The target is a DUF2922 domain-containing protein from Selenomonas.

Target sequence: MAKALKMVFKLSDTQTATVSLADPKAGLTKAEAEAVMTDMIAKNALVVKGVNPKAIKAVYIRSSEDQELA

Starting nanobody, numbered sequentially along the chain: EVQLVESGGGLVQPGRSLTLSCAASGFTVSTSNMGWYRQAPGKQRELVALIIRSYTFYADSVKGRFTISRDNAKNSIYLQMNSLRPEDTALYYCAKLELYDDDDGVTGYQYWGQGTQVTVSS

Folding the sequences together gives this model.
């Protein structure tokens, strides 16, 4: 089971930018993740298509698993 | 082809310092999101440090002791590790992170090096 943290930032009303981080810590909370995203926004860490995202859109963990066919 | 080659690991005594290097090829480090992960035997791999442009993030267990940095001339990132503890013993991996501007239906891909071993022991 592969897990990735997906941090989704708003670029505009219709566009987003996502930062994906593998292997998030067990028990990571929404509050902890949003604190990191807020800090990234405050420090203008991201530039996507010439824009510094200014808002959080969503944050979630994506779990995936490959099943080899027999 | 993206390649990441870590080096600088070794056996050191507690309290000492060590610098890890990650040489990249196939992409430009200065414009990429990069990080260091580590995995101790029998434990889940964990994020140690992250660098996105000028933004840095550190795991709580290493804050104040470890520093991530870039060297654009050598197309490399570094992890300066000070005040090493036995708990820092692990295989350390360099990673290239991807930023996507599409919805979450696209599978993110991280590139990994082979890792460099750090052992902190008396």
């Amino acid at each position: 089971m592969a897990k990735a943290l997906k941090m989704v930032f708003k670029l505009s009303d219709t566009q987003t930018a996502t930062v994906s981080l593998a292997d998030p810590k067990a028990g990571l909370t929404k509050a902890e993740a949003e604190a990191v995203m807020t800090d990234m926004i405050a420090k203008n860490a991201l530039v996507v298509k010439g824009v510094n995202p200014k808002a959080i859109k969503a944050v979630y963990i994506r779990s995936s698993e490959d099943q080899e066919l027999a | 082809e993206v390649q990441l080659v870590e080096s600088g690991g070794g056996l050191v005594q507690p309290g000492r310092s060590l610098t890890l290097s990650c040489a990249a090829s196939g992409f430009t480090v200065s414009t990429s999101n990069m990080g260091w992960y580590r995995q101790a035997p029998g434990k889940q791999r964990e994020l140690v440090a992250l660098i996105i442009r000028s933004y840095t993030f550190y795991a709580d267990s290493v804050k104040g002791r470890f520093t991530i940095s870039r060297d654009n001339a050598k197309n490399s990132i570094y992890l300066q590790m000070n005040s090493l503890r036995p708990e820092d013993t692990a295989l350390y991996y360099c990673a290239k992170l991807e930023l996507y501007d599409d919805d979450d239906g696209v599978t993110g891909y991280q590139y990994w090096g082979q890792g460099t071993q750090v052992t902190v022991s008396s």

Nothing here is measured in an experiment: structures and binding effects alike are computed predictions.

Round 1 makes the swaps Asp101Ser/Gln110Pro in the binder's CDR3. Asp101 forms a salt bridge with target Lys49, while Gln110 rests against target Ala22 and hydrogen-bonds to its backbone. Of the two designs, the starting one is predicted to bind far better, and it remains the incumbent, the best so far. The variant cannot be placed reliably on the target. Serine removes a charge, and proline restricts the backbone and cannot donate a hydrogen bond, so either could be responsible.

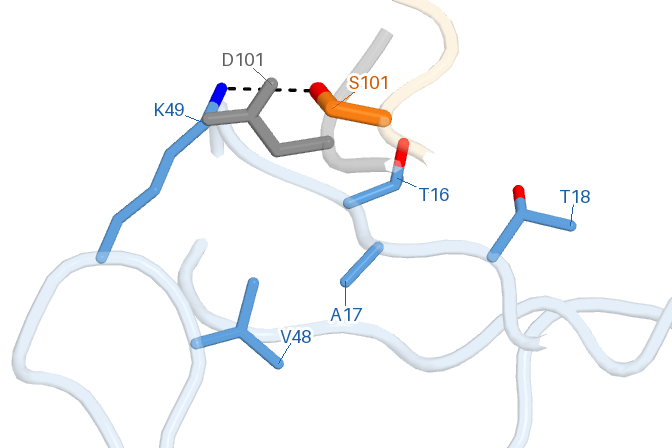
Asp101Ser near target Ala17, Val48 and Lys49, with the old side chain gray, the new one orange and target residues blue. Each close-up shows one of several predicted models, with close polar atoms joined by dashes; a bond that most other predictions lack is treated as absent in the text.

Round 2 tries Glu98Gln/Thr107Asp in CDR3. Glu98 only grazes target Thr18 and Ser20, and Thr107 has no lasting partner. The pair is predicted to be affinity-enhancing, and the variant becomes the incumbent. Binder Gln98 and Asp102 form backbone-to-backbone hydrogen bonds with target Ser20 and Thr16, respectively, and Asp107 makes salt bridges to target Lys6 and Arg62. Closer pairing with the target strand and complementary charge may both contribute.

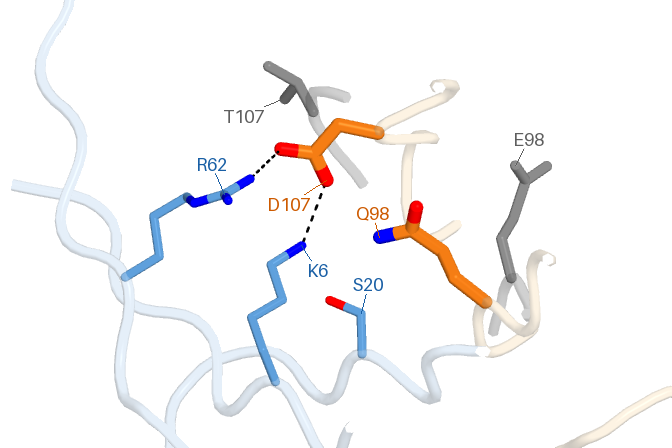
Glu98Gln/Thr107Asp with target Lys6, Ser20 and Arg62.

Round 3 brings Tyr109Glu, at a CDR3 position with no persistent target contact. The modelled interface is plausibly much more stable, and the swap is kept. Glu109 finds no partner either, though binder Asp102 shifts its contacts from target Thr18 toward Gln15 and Thr16. These small changes do not readily explain so large a gain.

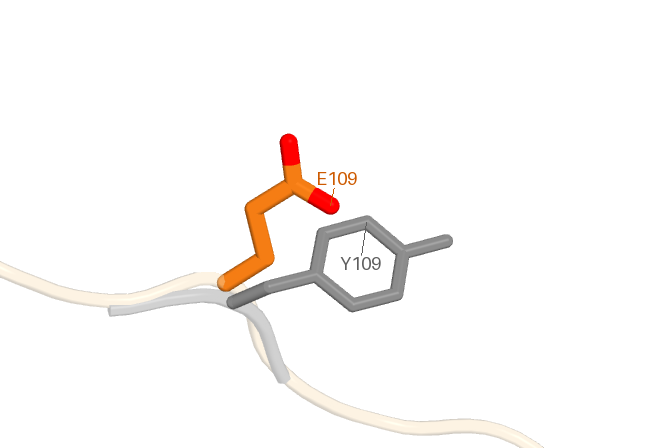
Tyr109Glu, with no target residue near enough to draw.

Round 4 tests Phe57Val in CDR2, where the ring leans on Val36 of a target helix. Compared with the incumbent, the variant shows essentially no change in predicted affinity, so Phe57 stays. Valine scarcely reaches target Val36, which suggests that this contact contributes little.

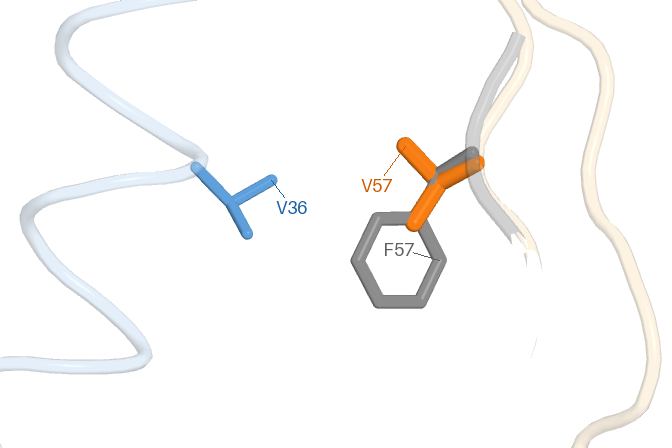
Phe57Val beside target Val36.

Round 5 combines Tyr55Gly/Leu97Val. Tyr55 in CDR2 lies across target Asp39, Met40, Lys43 and Ala45, and Leu97 in CDR3 touches target Leu21. The incumbent is by far the better predicted binder and is retained. Val97 still reaches target Leu21, but Gly55 keeps only a faint contact with target Ala45, and binder Phe57 moves onto the vacated helix surface. Losing the ring is a likely cost, although the shorter side chain at 97 may share the blame.

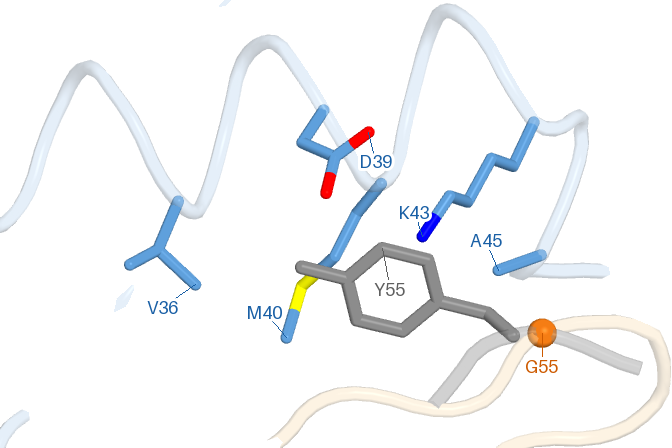
Tyr55Gly with target Asp39, Met40, Lys43 and Ala45.

Round 6 makes Arg53Ser/Asp107Ile. Arg53 in CDR2 hydrogen-bonds to the backbone of target Asn44 and touches target Val47, while Asp107 pairs with target Lys6 and Arg62. The prediction is strongly affinity-reducing, and neither swap is kept. Ser53 now meets target Ala45, Ile107 lies against target Arg62, and binder Asp102 loses its hydrogen bonds to target Thr16. A branched hydrophobic residue beside positive charges may unsettle CDR3, but its effect is not isolated.

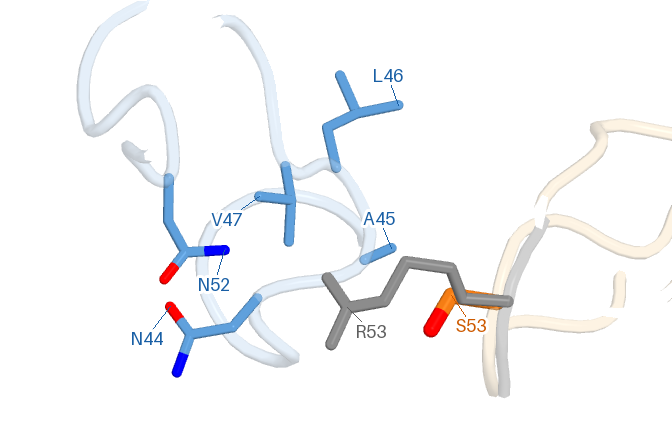
Arg53Ser with target Asn44, Ala45 and Val47.

Round 7 introduces Leu97Arg/Gln110Lys, replacing residues that contact target Leu21 and Ala22, respectively. The computed interface is plausibly far less stable, so the incumbent stands. No dependable binding arrangement emerges. One reasonable inference is that positive charges are costly to bury against this nonpolar patch.

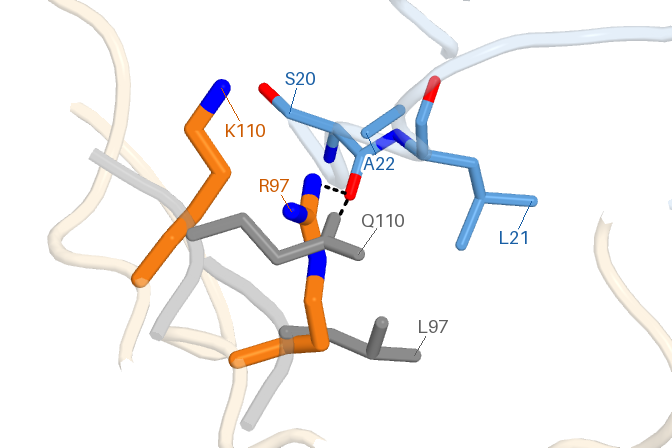
Leu97Arg/Gln110Lys with target Ser20, Leu21 and Ala22.

Round 8 tries Asn33Gln/Arg53Gly. Asn33 in CDR1 just brushes target Leu46, and Arg53 engages target Asn44 and Val47. Against the incumbent, the variant shows a gain in predicted affinity, and both swaps carry forward. The longer Gln33 settles against target Leu46, while Gly53 makes little contact. Binder Ser54 gains a hydrogen bond to the backbone of target Lys43, and binder Ile52 and Leu47 reach target Met40 and Leu21, respectively. Extra reach at 33, a more pliable CDR2, or both may improve the fit.

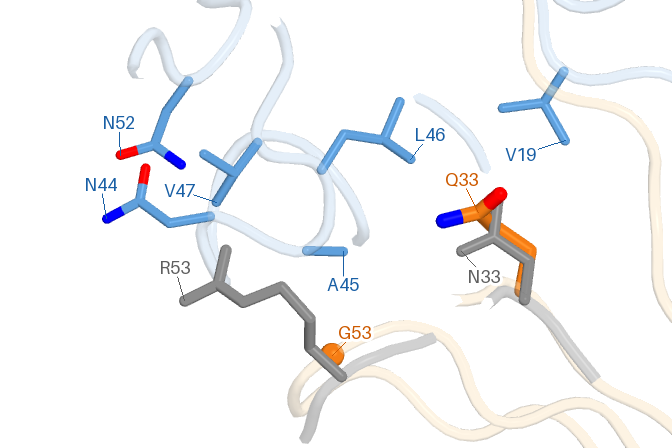
Asn33Gln/Arg53Gly with target Asn44, Ala45, Leu46 and Val47.

Round 9 tests Ile52Met/Asp107Ser. Ile52 in CDR2 nestles against target Met40 and Ala45, and Asp107 holds its salt bridges to target Lys6 and Arg62. Neither design is predicted to be the better binder, so the incumbent stays. Met52 keeps the same partners, whereas Ser107 has none. The salt bridges therefore seem dispensable, unless methionine offsets their loss.

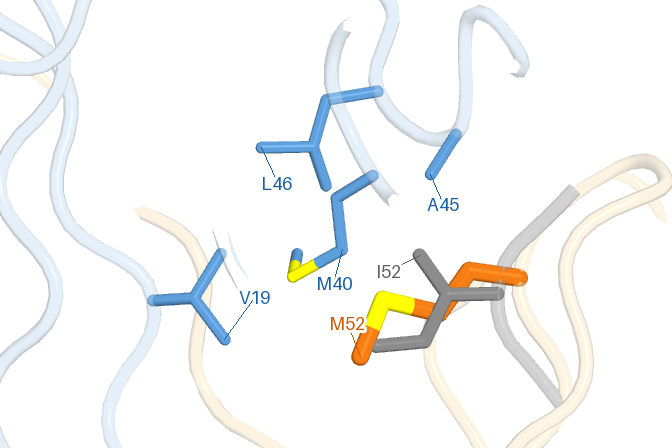
Ile52Met with target Val19, Met40, Ala45 and Leu46.

Round 10 makes Ile52Tyr alone, again replacing the side chain that meets target Met40 and Ala45. This swap is computed to be strongly affinity-reducing and is dropped. Tyrosine touches target Val19, Met40 and Leu46, but binder Gln33, Leu47 and Ser54 lose the contacts gained in round 8. The ring is probably too bulky to let its neighbours sit close.

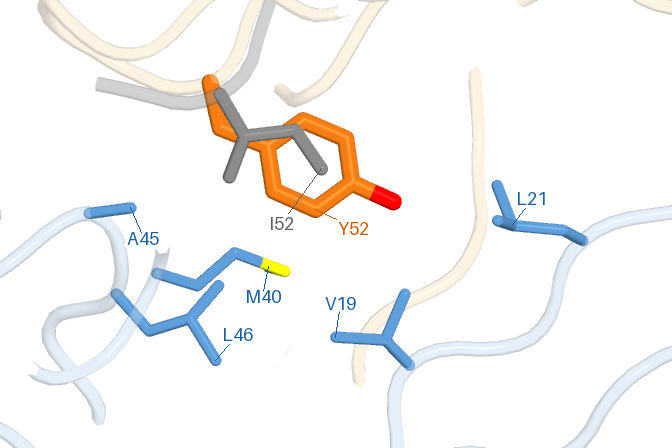
Ile52Tyr with target Val19, Leu21, Met40, Ala45 and Leu46.

Round 11 pairs Ser54Trp/Asp104Tyr. Ser54 hydrogen-bonds to the backbone of target Lys43, and Asp104 in CDR3 skims target Lys49. The predicted interface is plausibly much less stable, and the incumbent remains. Neither ring finds a steady partner, and binder Asp102 loses a hydrogen bond to target Thr16. The cost may come from losing the serine's bond, from removing negative charge near a lysine, or from both.

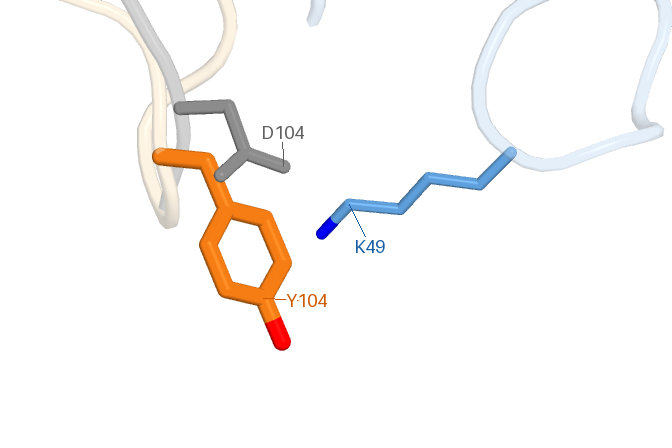
Asp104Tyr near target Lys49.

Round 12 tries Gln33Met/Asp104Ser. Gln33 rests on target Leu46, and Asp104 lies at the fringe of target Lys49. Relative to the incumbent, the variant shows a loss of predicted affinity and is set aside. Met33 contacts target Val19 instead, binder Ile52 leaves target Met40 and Ala45 for Leu46, and binder Ser54 loses its hydrogen bond. A displaced CDR2 could explain the result, though the lost charge at 104 may also matter.

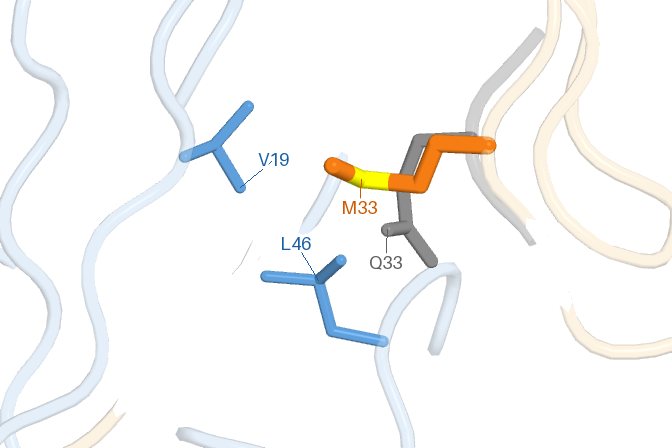
Gln33Met with target Val19 and Leu46.

Round 13 makes Tyr55Phe/Asp107Asn. Tyr55 covers target Val36, Asp39, Met40 and Lys43, while Asp107 bridges target Lys6 and Arg62. The prediction favors neither design, leaving the incumbent in place. Phe55 covers the same surface, suggesting that the ring matters more than the hydroxyl. Asn107 loses the salt bridges, while binder Tyr100 gains a hydrogen bond to target Lys6 that may compensate.

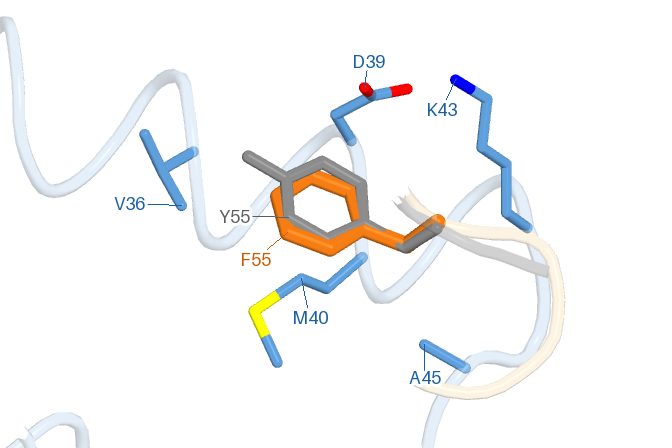
Tyr55Phe with target Val36, Asp39, Met40 and Lys43.

Round 14 tests Asp103Glu, at a CDR3 residue that forms a salt bridge with target Lys49. The swap is predicted to be affinity-neutral and is not adopted. Glu103 keeps the bridge and adds a hydrogen bond to target Gln15. Such a bond competes with water and restrains a longer side chain, so its net benefit may be small.

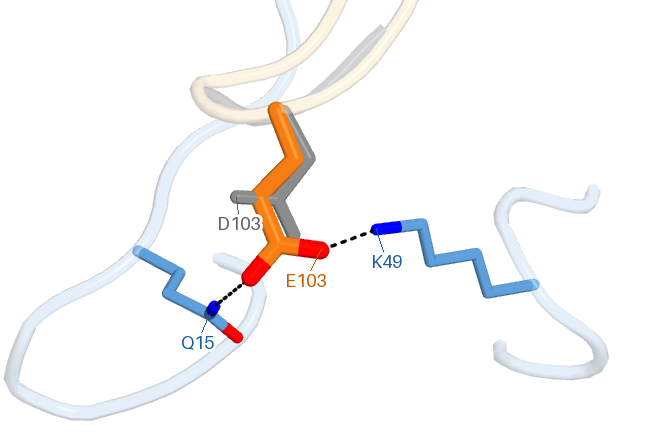
Asp103Glu with target Gln15 and Lys49.

Round 15 combines Tyr100Asn/Asp102Gly in CDR3. Tyr100 lies against target Thr18 and pairs with its backbone, while Asp102 touches target Gln15 and hydrogen-bonds to target Thr16. The modelled interface is plausibly less stable, so the incumbent holds. Both new residues bond to the strand through their backbones, but the side-chain contacts disappear, as does the salt bridge from binder Asp103 to target Lys49. Backbone pairing apparently does not make up for these losses.

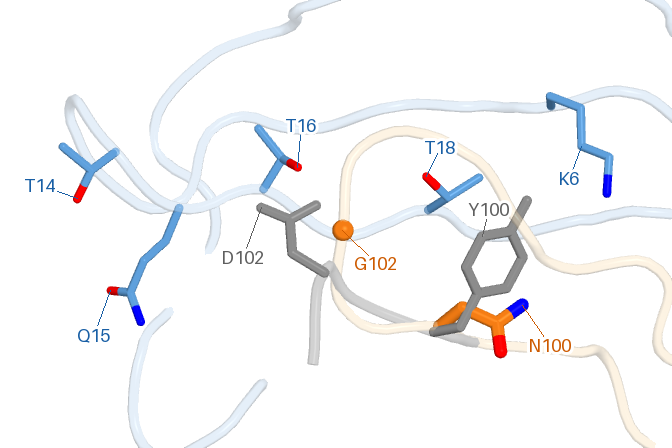
Tyr100Asn/Asp102Gly with target Gln15, Thr16 and Thr18.

Round 16 makes Gln110Met, replacing the amide that touches target Ala22 and bonds to its backbone. Compared with the incumbent, the variant loses predicted affinity, and Gln110 stays. Methionine contacts target Leu21 and Ala22 without that hydrogen bond, and binder Leu47 loses touch with target Leu21. Since the side chains are similar in size, the amide's bond is probably what counts.

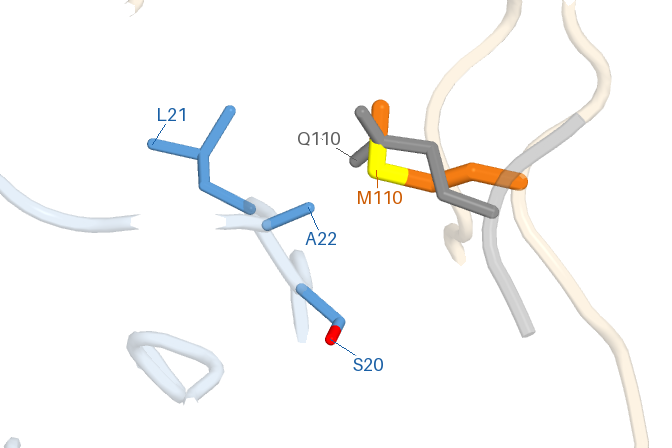
Gln110Met with target Ser20, Leu21 and Ala22.

Round 17 tries Ile52Leu/Asp107Pro. Ile52 contacts target Met40 and Ala45, and Asp107 pairs with target Lys6 and Arg62. Of the two designs, the incumbent is expected to bind far better and is retained. Leu52 keeps only target Ala45, Pro107 meets target Ser64, and binder Leu47, Ser54 and Tyr55 each give up some contact. Altered branching at 52 or a constrained backbone at 107 could disturb the fit.

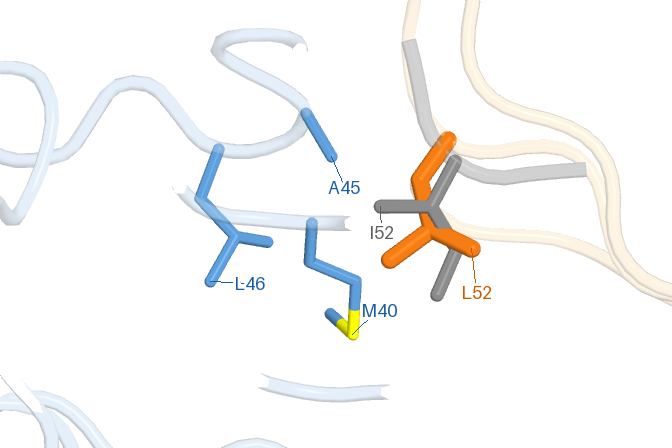
Ile52Leu with target Met40, Ala45 and Leu46.

The best design overall is the round 8 variant, which carries Asn33Gln/Arg53Gly/Glu98Gln/Thr107Asp/Tyr109Glu. It is predicted to bind far better than the start, and its interface is modelled with confidence.

Final sequence: EVQLVESGGGLVQPGRSLTLSCAASGFTVSTSQMGWYRQAPGKQRELVALIIGSYTFYADSVKGRFTISRDNAKNSIYLQMNSLRPEDTALYYCAKLQLYDDDDGVDGEQYWGQGTQVTVSS

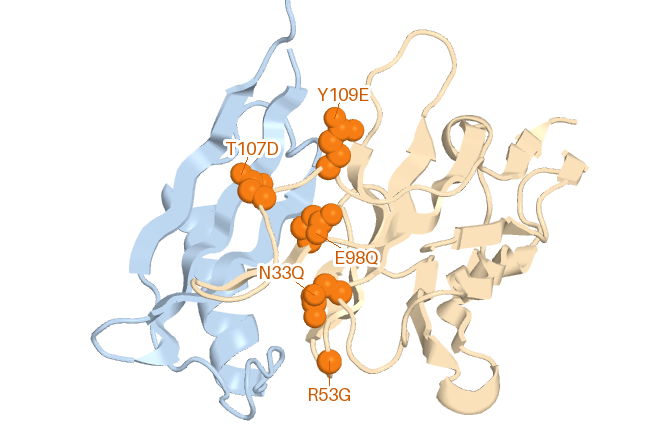
The final complex, with the target pale blue, the binder pale orange and side chains that differ from the start as orange spheres.

The predictions favor a binder whose CDR3 follows the target strand from Thr16 to Ser20, with backbone pairing from binder Gln98 and Tyr100 and further hydrogen bonds from Asp102. They also favor an acidic loop. Binder Asp101 and either acid at 103 pair with target Lys49, and Glu109 helps without a steady contact. Binder position 107 appears to accept small polar residues with or without salt bridges, whereas isoleucine and proline, each tested only alongside another swap, accompany large predicted losses.

Around target Leu21 and Ala22, the favored design offers nonpolar surface from binder Leu47, Leu50, Leu97 and Trp112, with Tyr37 and Gln110 bonding to the target backbone and binder Arg45 pairing with target Asp23. Against the target helix and the following loop, it offers an aromatic ring at 55, isoleucine or methionine at 52, small residues at 53 and 54, and glutamine at 33. The predictions argue against tyrosine at binder position 52 and against losing the amide at 110. With less certainty, because the swaps come in pairs, they also disfavor removing the ring at 55, placing positive charges at 97 and 110, and putting bulky aromatics at 54 and 104.